Editing a minibinder against a dinitrogenase iron-molybdenum cofactor biosynthesis domain-containing protein

An isoleucine just past a glycine-rich loop marked the binding site on the target, a dinitrogenase iron-molybdenum cofactor biosynthesis domain-containing protein. Glutamines lined the same helix, and a second helical stretch offered methionine, valine and lysine. All structures and outcomes described here were computed from models of the interface, and none was measured.

Target sequence: MKICITSSGENLNSDIDPRFGRCNFFIFYDTDTKQYEAVENFWKEASGGAGIQAAQFVIQKGVKKVFTGRVGANAEMVLRKAGIEIVEASGKVDDIIKNC

Starting 64-residue minibinder: HNPMSEAEEEKLRMKEMMVDMYLEYMKMMQEEIKRNGNEEGEKALKRFNRKFDRMMEAVDDEDQ

Predicted starting complex, target first:
């Protein structure tokens, strides 16, 4: 299963970034292979629409769950209609991974 | 002060319809890109995603 965690940095010991659309990094983790990818968020400084752009990106990655803090209403609608579970999370990225 | 009005319900329904059409379009585009390895398709998709986002925000602003 693939998951996404919004992160302040590219390392697994980074803090979870509570901002979904304007987070610094997306961490994509595959719970089957135990591999991860850190991707800098291209839309974190966009003039508008960061949440929907982030949701579209996460959907394209094929994730099933997003661990994050705040999600805008439009981004939430897109994620949920795509079948992605949104899990409110805080603390360290690797704490989420260890509990998978 | 007011509970959700008919106008707000109509706006929500419009946004839900827009998202439904968007997700169907995205699924179709992703399948096409997989079959053809089309870098131009990926760029077109990014442009469309940006436009869709602006359309959704415009509905929220009620300027439309």
């Amino acid at each position: 299963m693939k998951i996404c965690i919004t992160s302040s940095g590219e390392n697994l010991n980074s803090d979870i970034d509570p901002r979904f659309g304007r987070c610094n990094f997306f961490i994509f983790y595959d719970t089957d292979t135990k591999q991860y990818e850190a991707v800098e968020n291209f839309w974190k400084e966009a003039s508008g629409g960061a949440g929907i752009q982030a949701a579209q990106f996460v959907i394209q990655k094929g994730v099933k769950k997003v661990f994050t803090g705040r999600v805008g209403a439009n981004a939430e609608m897109v994620l949920r209609k795509a079948g992605i579970e949104i899990v409110e999370a805080s603390g360290k990225v690797d704490d989420i991974i260890k509990n998978c | 002060h007011n509970p959700m009005s008919e106008a707000e319900e109509e706006k929500l329904r419009m946004k839900e319809m827009m998202v439904d059409m968007y997700l169907e379009y995205m699924k179709m585009m992703q399948e096409e890109i997989k079959r053809n390895g089309n870098e131009e398709g990926e760029k077109a998709l990014k442009r469309f995603n940006r436009k869709f986002d602006r359309m959704m925000e415009a509905v929220d602003d009620e300027d439309q």

At the outset, the binder's first helix laid Val19 and Leu23 against the patch formed by target Met77, Val78, Lys81 and Ala82. Its second helix met target Gly49, Ile52, Gln56 and Asn74. Each variant was made from, and compared with, the best design so far, called the template.

The first variant carried Met26Glu; predicted binding was diminished. Binder Met26, on the first helix, had no consistent target contact, and the glutamate variant could not be placed reliably, so contacts did not explain the loss.

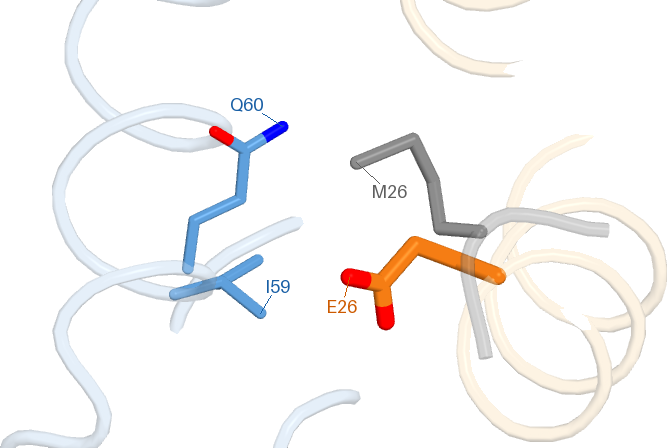
Met26Glu is shown with target Ile59 and Gln60, with the old side chain gray, the new one orange and target residues blue. The close-ups each come from a single predicted structure, whose polar contacts are dashed; the text follows the consensus of the predictions, so the two can differ.

The Asn49Thr variant was predicted to be a far better binder than the template. On the second helix, the asparagine had hydrogen-bonded to target Gln56 and rested against it. Threonine gave up the bond but lay against both Gln53 and Gln56, suggesting that a compact, branched side chain fitted this stretch more closely. The edit was carried forward.

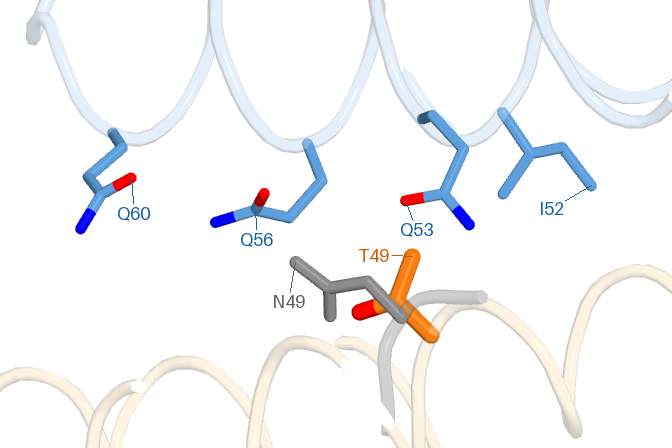
Asn49Thr is shown with target Ile52, Gln53, Gln56 and Gln60.

Val19Leu pushed predicted binding sharply downward. Binder Val19 had nestled among target Met77, Val78 and Lys81, whereas leucine yielded no trustworthy arrangement of the complex. Both residues are hydrophobic, so the likely problem was leucine's longer, differently branched shape.

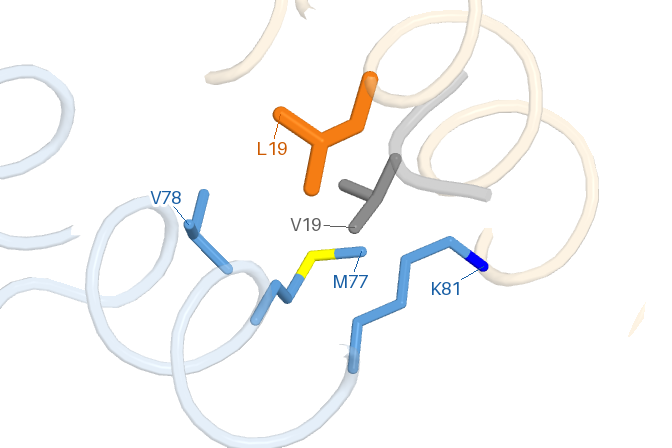
Val19Leu is shown with target Met77, Val78 and Lys81.

With Leu45Arg, modelled binding was preserved. The second-helix leucine had only grazed target Gln56, while arginine reached Gln60 and hydrogen-bonded to it. However, binder Met26 lost its contact with target Ile59, and binder Thr49 its contact with Gln56. Gains and losses may have cancelled, and the template kept leucine.

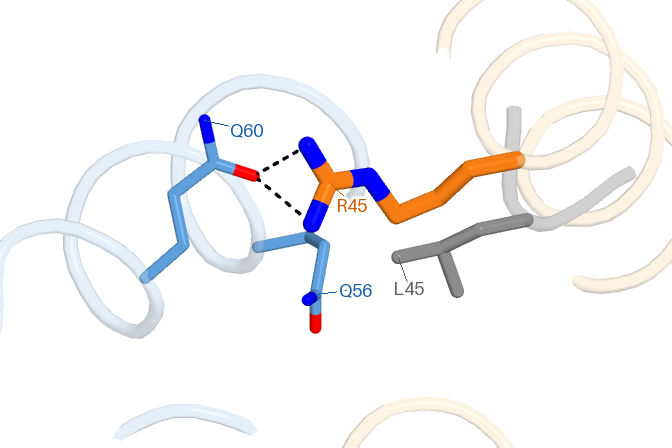
Leu45Arg is shown with target Gln56 and Gln60.

The Tyr22Phe variant was predicted to bind about as well as the template. Removing the hydroxyl turned this first-helix ring's glancing contact with target Gln56 into a fuller one. That apparently mattered little, and the edit was not retained.

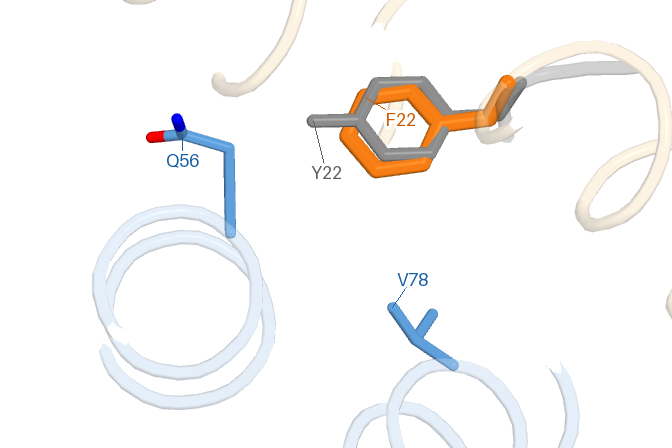
Tyr22Phe is shown with target Gln56 and Val78.

Gln30Ile moved computed binding upward. Both side chains leaned from the first helix onto target Gln60, so the contacts alone did not explain the gain. Isoleucine may have offered a firmer nonpolar surface to the methylene groups of that glutamine. It joined Thr49 in the template.

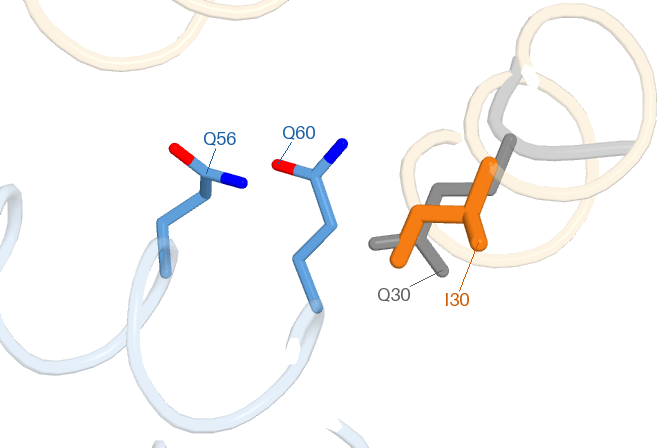
Gln30Ile is shown with target Gln56 and Gln60.

The next variant carried Arg50Gln; predicted binding held steady. Either residue merely brushed target Gln53 from the second helix, suggesting that the positive charge contributed little. Arginine stayed.

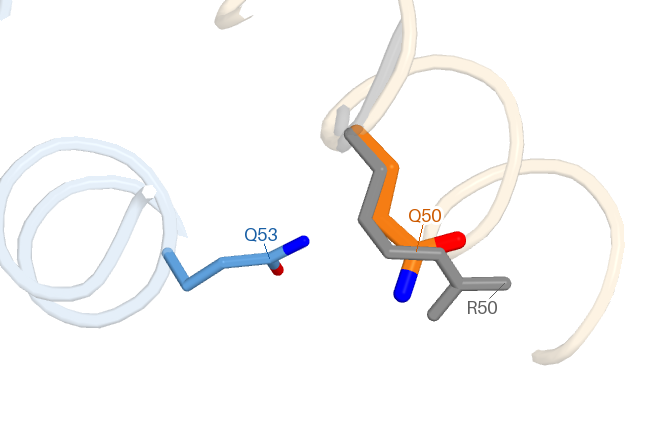
Arg50Gln is shown with target Gln53.

In the model, the Glu10Ala variant was about as good a binder as the template. Neither side chain, early in the first helix, made lasting contact with the target. Binder Phe52 lost a contact with target Val78 at no evident cost, and the template was unchanged.

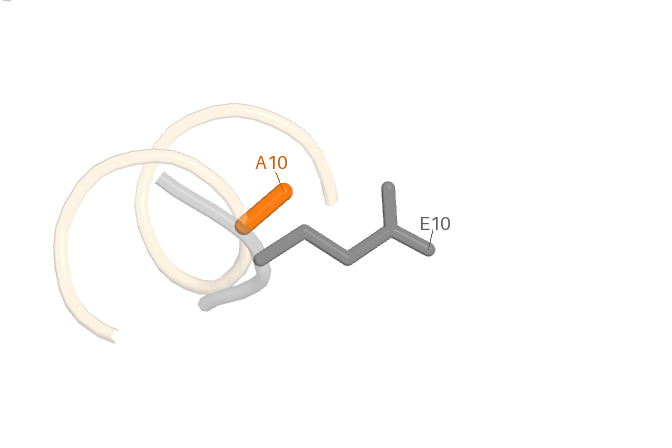
Glu10Ala is shown, with no target residue near enough to draw.

Val19Thr left predicted binding essentially where it was. Threonine kept all of valine's contacts with target Met77, Val78 and Lys81. The two residues are similar in size and both branch at the beta carbon, so shape seemed to matter more here than a fully nonpolar surface. Valine remained in the template.

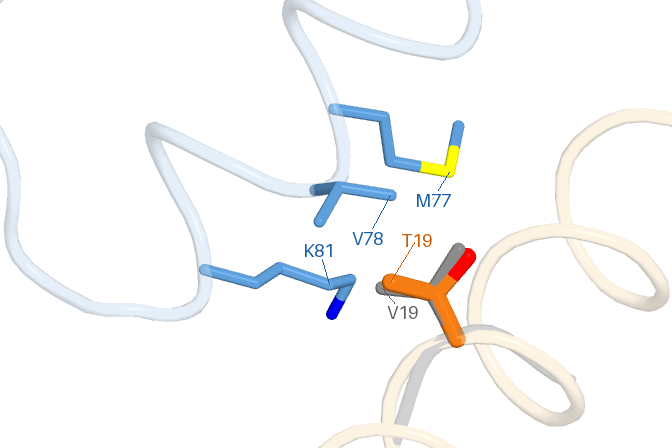
Val19Thr is shown with target Met77, Val78 and Lys81.

With Val19Gly, computed binding was diminished. Glycine lost target Val78 and scarcely reached Met77 and Lys81. Binder Lys15 and Glu16 also came away from Met77, and Glu16 traded its packing against Lys81 for a salt bridge. New contacts from binder Leu23 to target Val78 and binder Asp53 to target Gly49 apparently could not make up for the space left by valine.

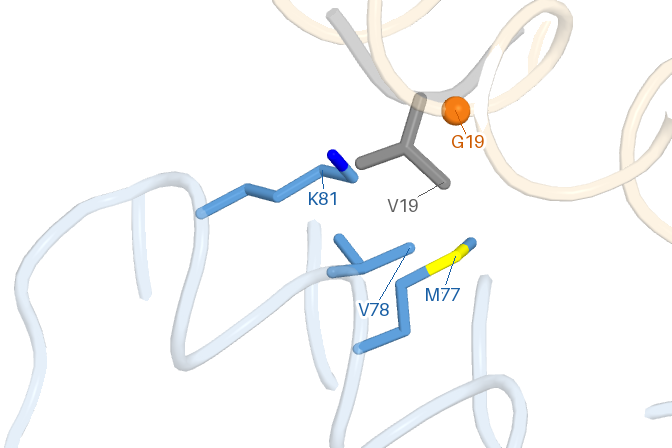
Val19Gly is shown with target Met77, Val78 and Lys81.

The Asp53Ala variant was predicted to be a better binder than the template. On the second helix, aspartate had rested against target Ile52, while alanine met both Ile52 and Gly49. Binder Arg50 also settled against target Gln53, and binder Glu57 hydrogen-bonded to the Gly49 backbone, although binder Phe52 lost target Val78. A methyl group probably suited this close, nonpolar spot better than a carboxylate, which is costly to withdraw from water. The edit was carried forward.

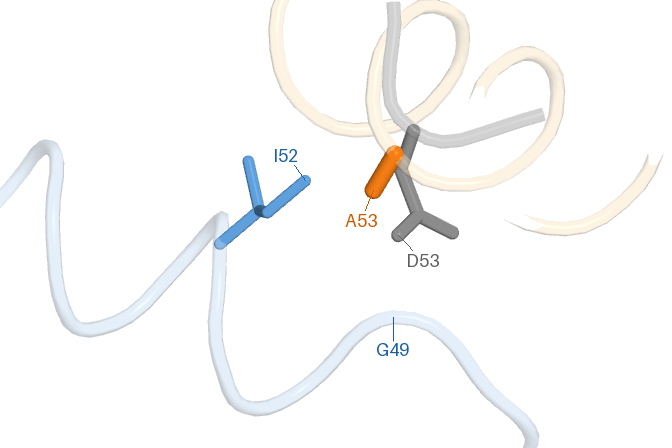
Asp53Ala is shown with target Gly49 and Ile52.

Thr49Tyr drove modelled binding downward. Threonine by then touched target Ile52, Gln53 and Gln56. Tyrosine left Ile52, added target Trp43 and Phe57, and hydrogen-bonded to Gln60 and, through its backbone, to Gln56. Binder Tyr22 gained packing and a hydrogen bond with Gln56, binder Leu45 shifted from Gln56 to Gln60, and binder Ala53 lost target Gly49. The bulky ring may have spoiled the close fit around Ile52 and the loop, outweighing its new contacts.

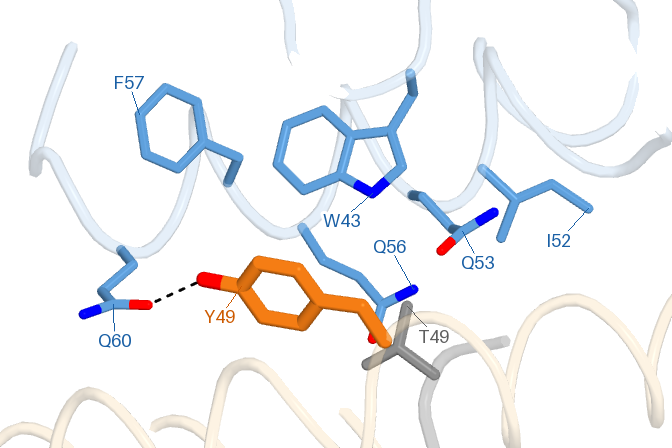
Thr49Tyr is shown with target Trp43, Ile52, Gln53, Gln56, Phe57 and Gln60.

Another variant carried Lys27Arg; predicted binding was preserved. One positive side chain replaced another on the first helix, and neither engaged the target consistently. Lysine was kept.

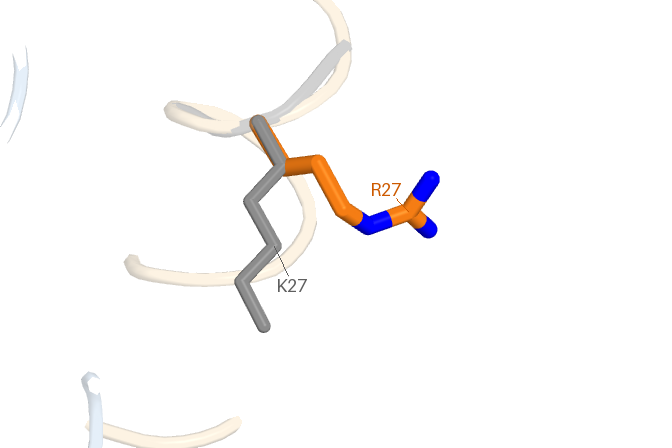
Lys27Arg is shown, with no target residue near enough to draw.

The Leu23Glu variant was computed to be roughly the template's equal. Leucine had covered target Lys81 and Ala82, while glutamate touched only Lys81. Binder Glu16 and Asp20 stopped packing against that lysine, and binder Leu12 picked up target Met77. The lysine's positive charge may have made an acid tolerable here, but the edit was not adopted.

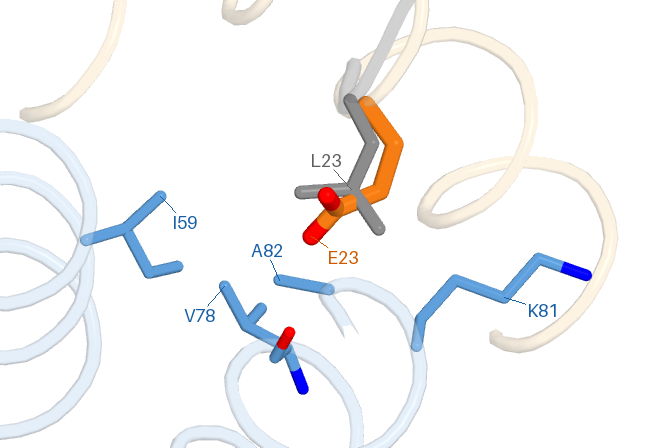
Leu23Glu is shown with target Ile59, Val78, Lys81 and Ala82.

Arg54Phe pushed predicted binding in neither direction. The second-helix arginine had skimmed target Ser47, and phenylalanine lay against Gly48 instead. Covering this part of the loop with a ring seemed to add little, and arginine stayed.

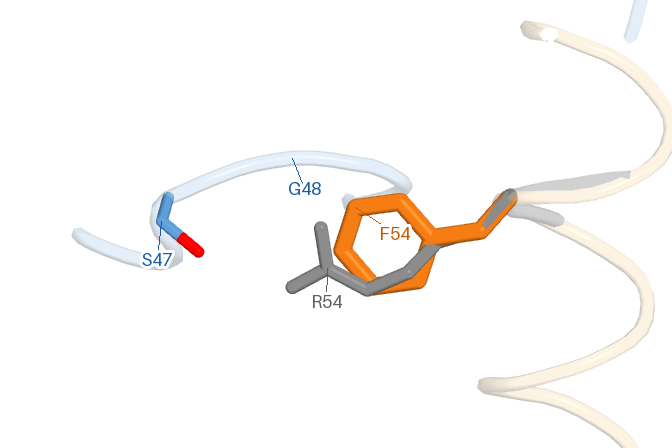
Arg54Phe is shown with target Ser47 and Gly48.

With Glu57Arg, expected binding was maintained. The second helix lost its hydrogen bond to the backbone of target Gly49, and arginine made only faint contact with Ser47, Gly48, Gly49 and Asn74. The bond therefore appeared dispensable, though the template kept glutamate.

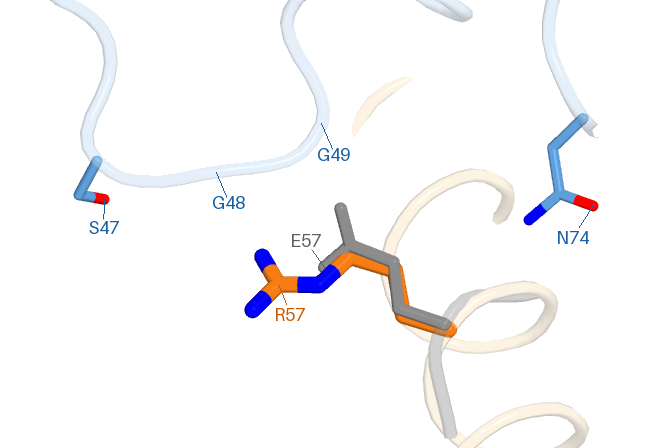
Glu57Arg is shown with target Ser47, Gly48, Gly49 and Asn74.

The Glu16Asp variant was predicted to bind about as well as the template. The first-helix glutamate had lain along target Met77 and Lys81. The shorter aspartate formed a salt bridge with Lys81 instead, while binder Asp20 lost its packing there. Charge pairing may have offset the lost surface, and the edit was not kept.

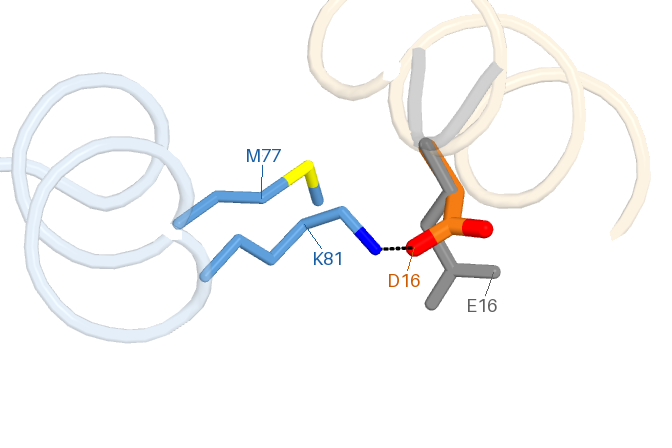
Glu16Asp is shown with target Met77 and Lys81.

The best design overall was Gln30Ile/Asn49Thr/Asp53Ala, which had a confidently modelled interface and was predicted to bind far better than the starting design.

Final sequence: HNPMSEAEEEKLRMKEMMVDMYLEYMKMMIEEIKRNGNEEGEKALKRFTRKFARMMEAVDDEDQ

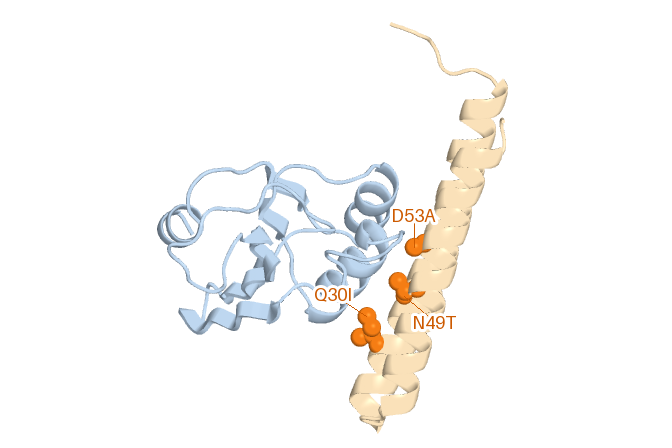
The final complex is shown with the target pale blue, the binder pale orange and the Gln30Ile/Asn49Thr/Asp53Ala side chains as orange spheres.

Against this target, the predictions favored compact side chains where the binder's second helix met target Gly49, Ile52, Gln53 and Gln56: threonine at binder position 49 and alanine at 53. On the first helix, they favored isoleucine at 30 against target Gln60, and a small beta-branched residue, valine or threonine, at 19 against target Met77, Val78 and Lys81. Binder Lys15, Asp20, Phe52 and Met56 also formed part of the interface, but their preferences went untested.

The predictions disfavored leucine or glycine at binder position 19, asparagine or a bulky tyrosine at 49, and the acids tried at 26 and 53. Positions 10, 16, 22, 23, 27, 45, 50, 54 and 57 each tolerated the one replacement tried. Overall, predicted binding appeared to depend more on side chains that fitted the available space than on extra hydrogen bonds.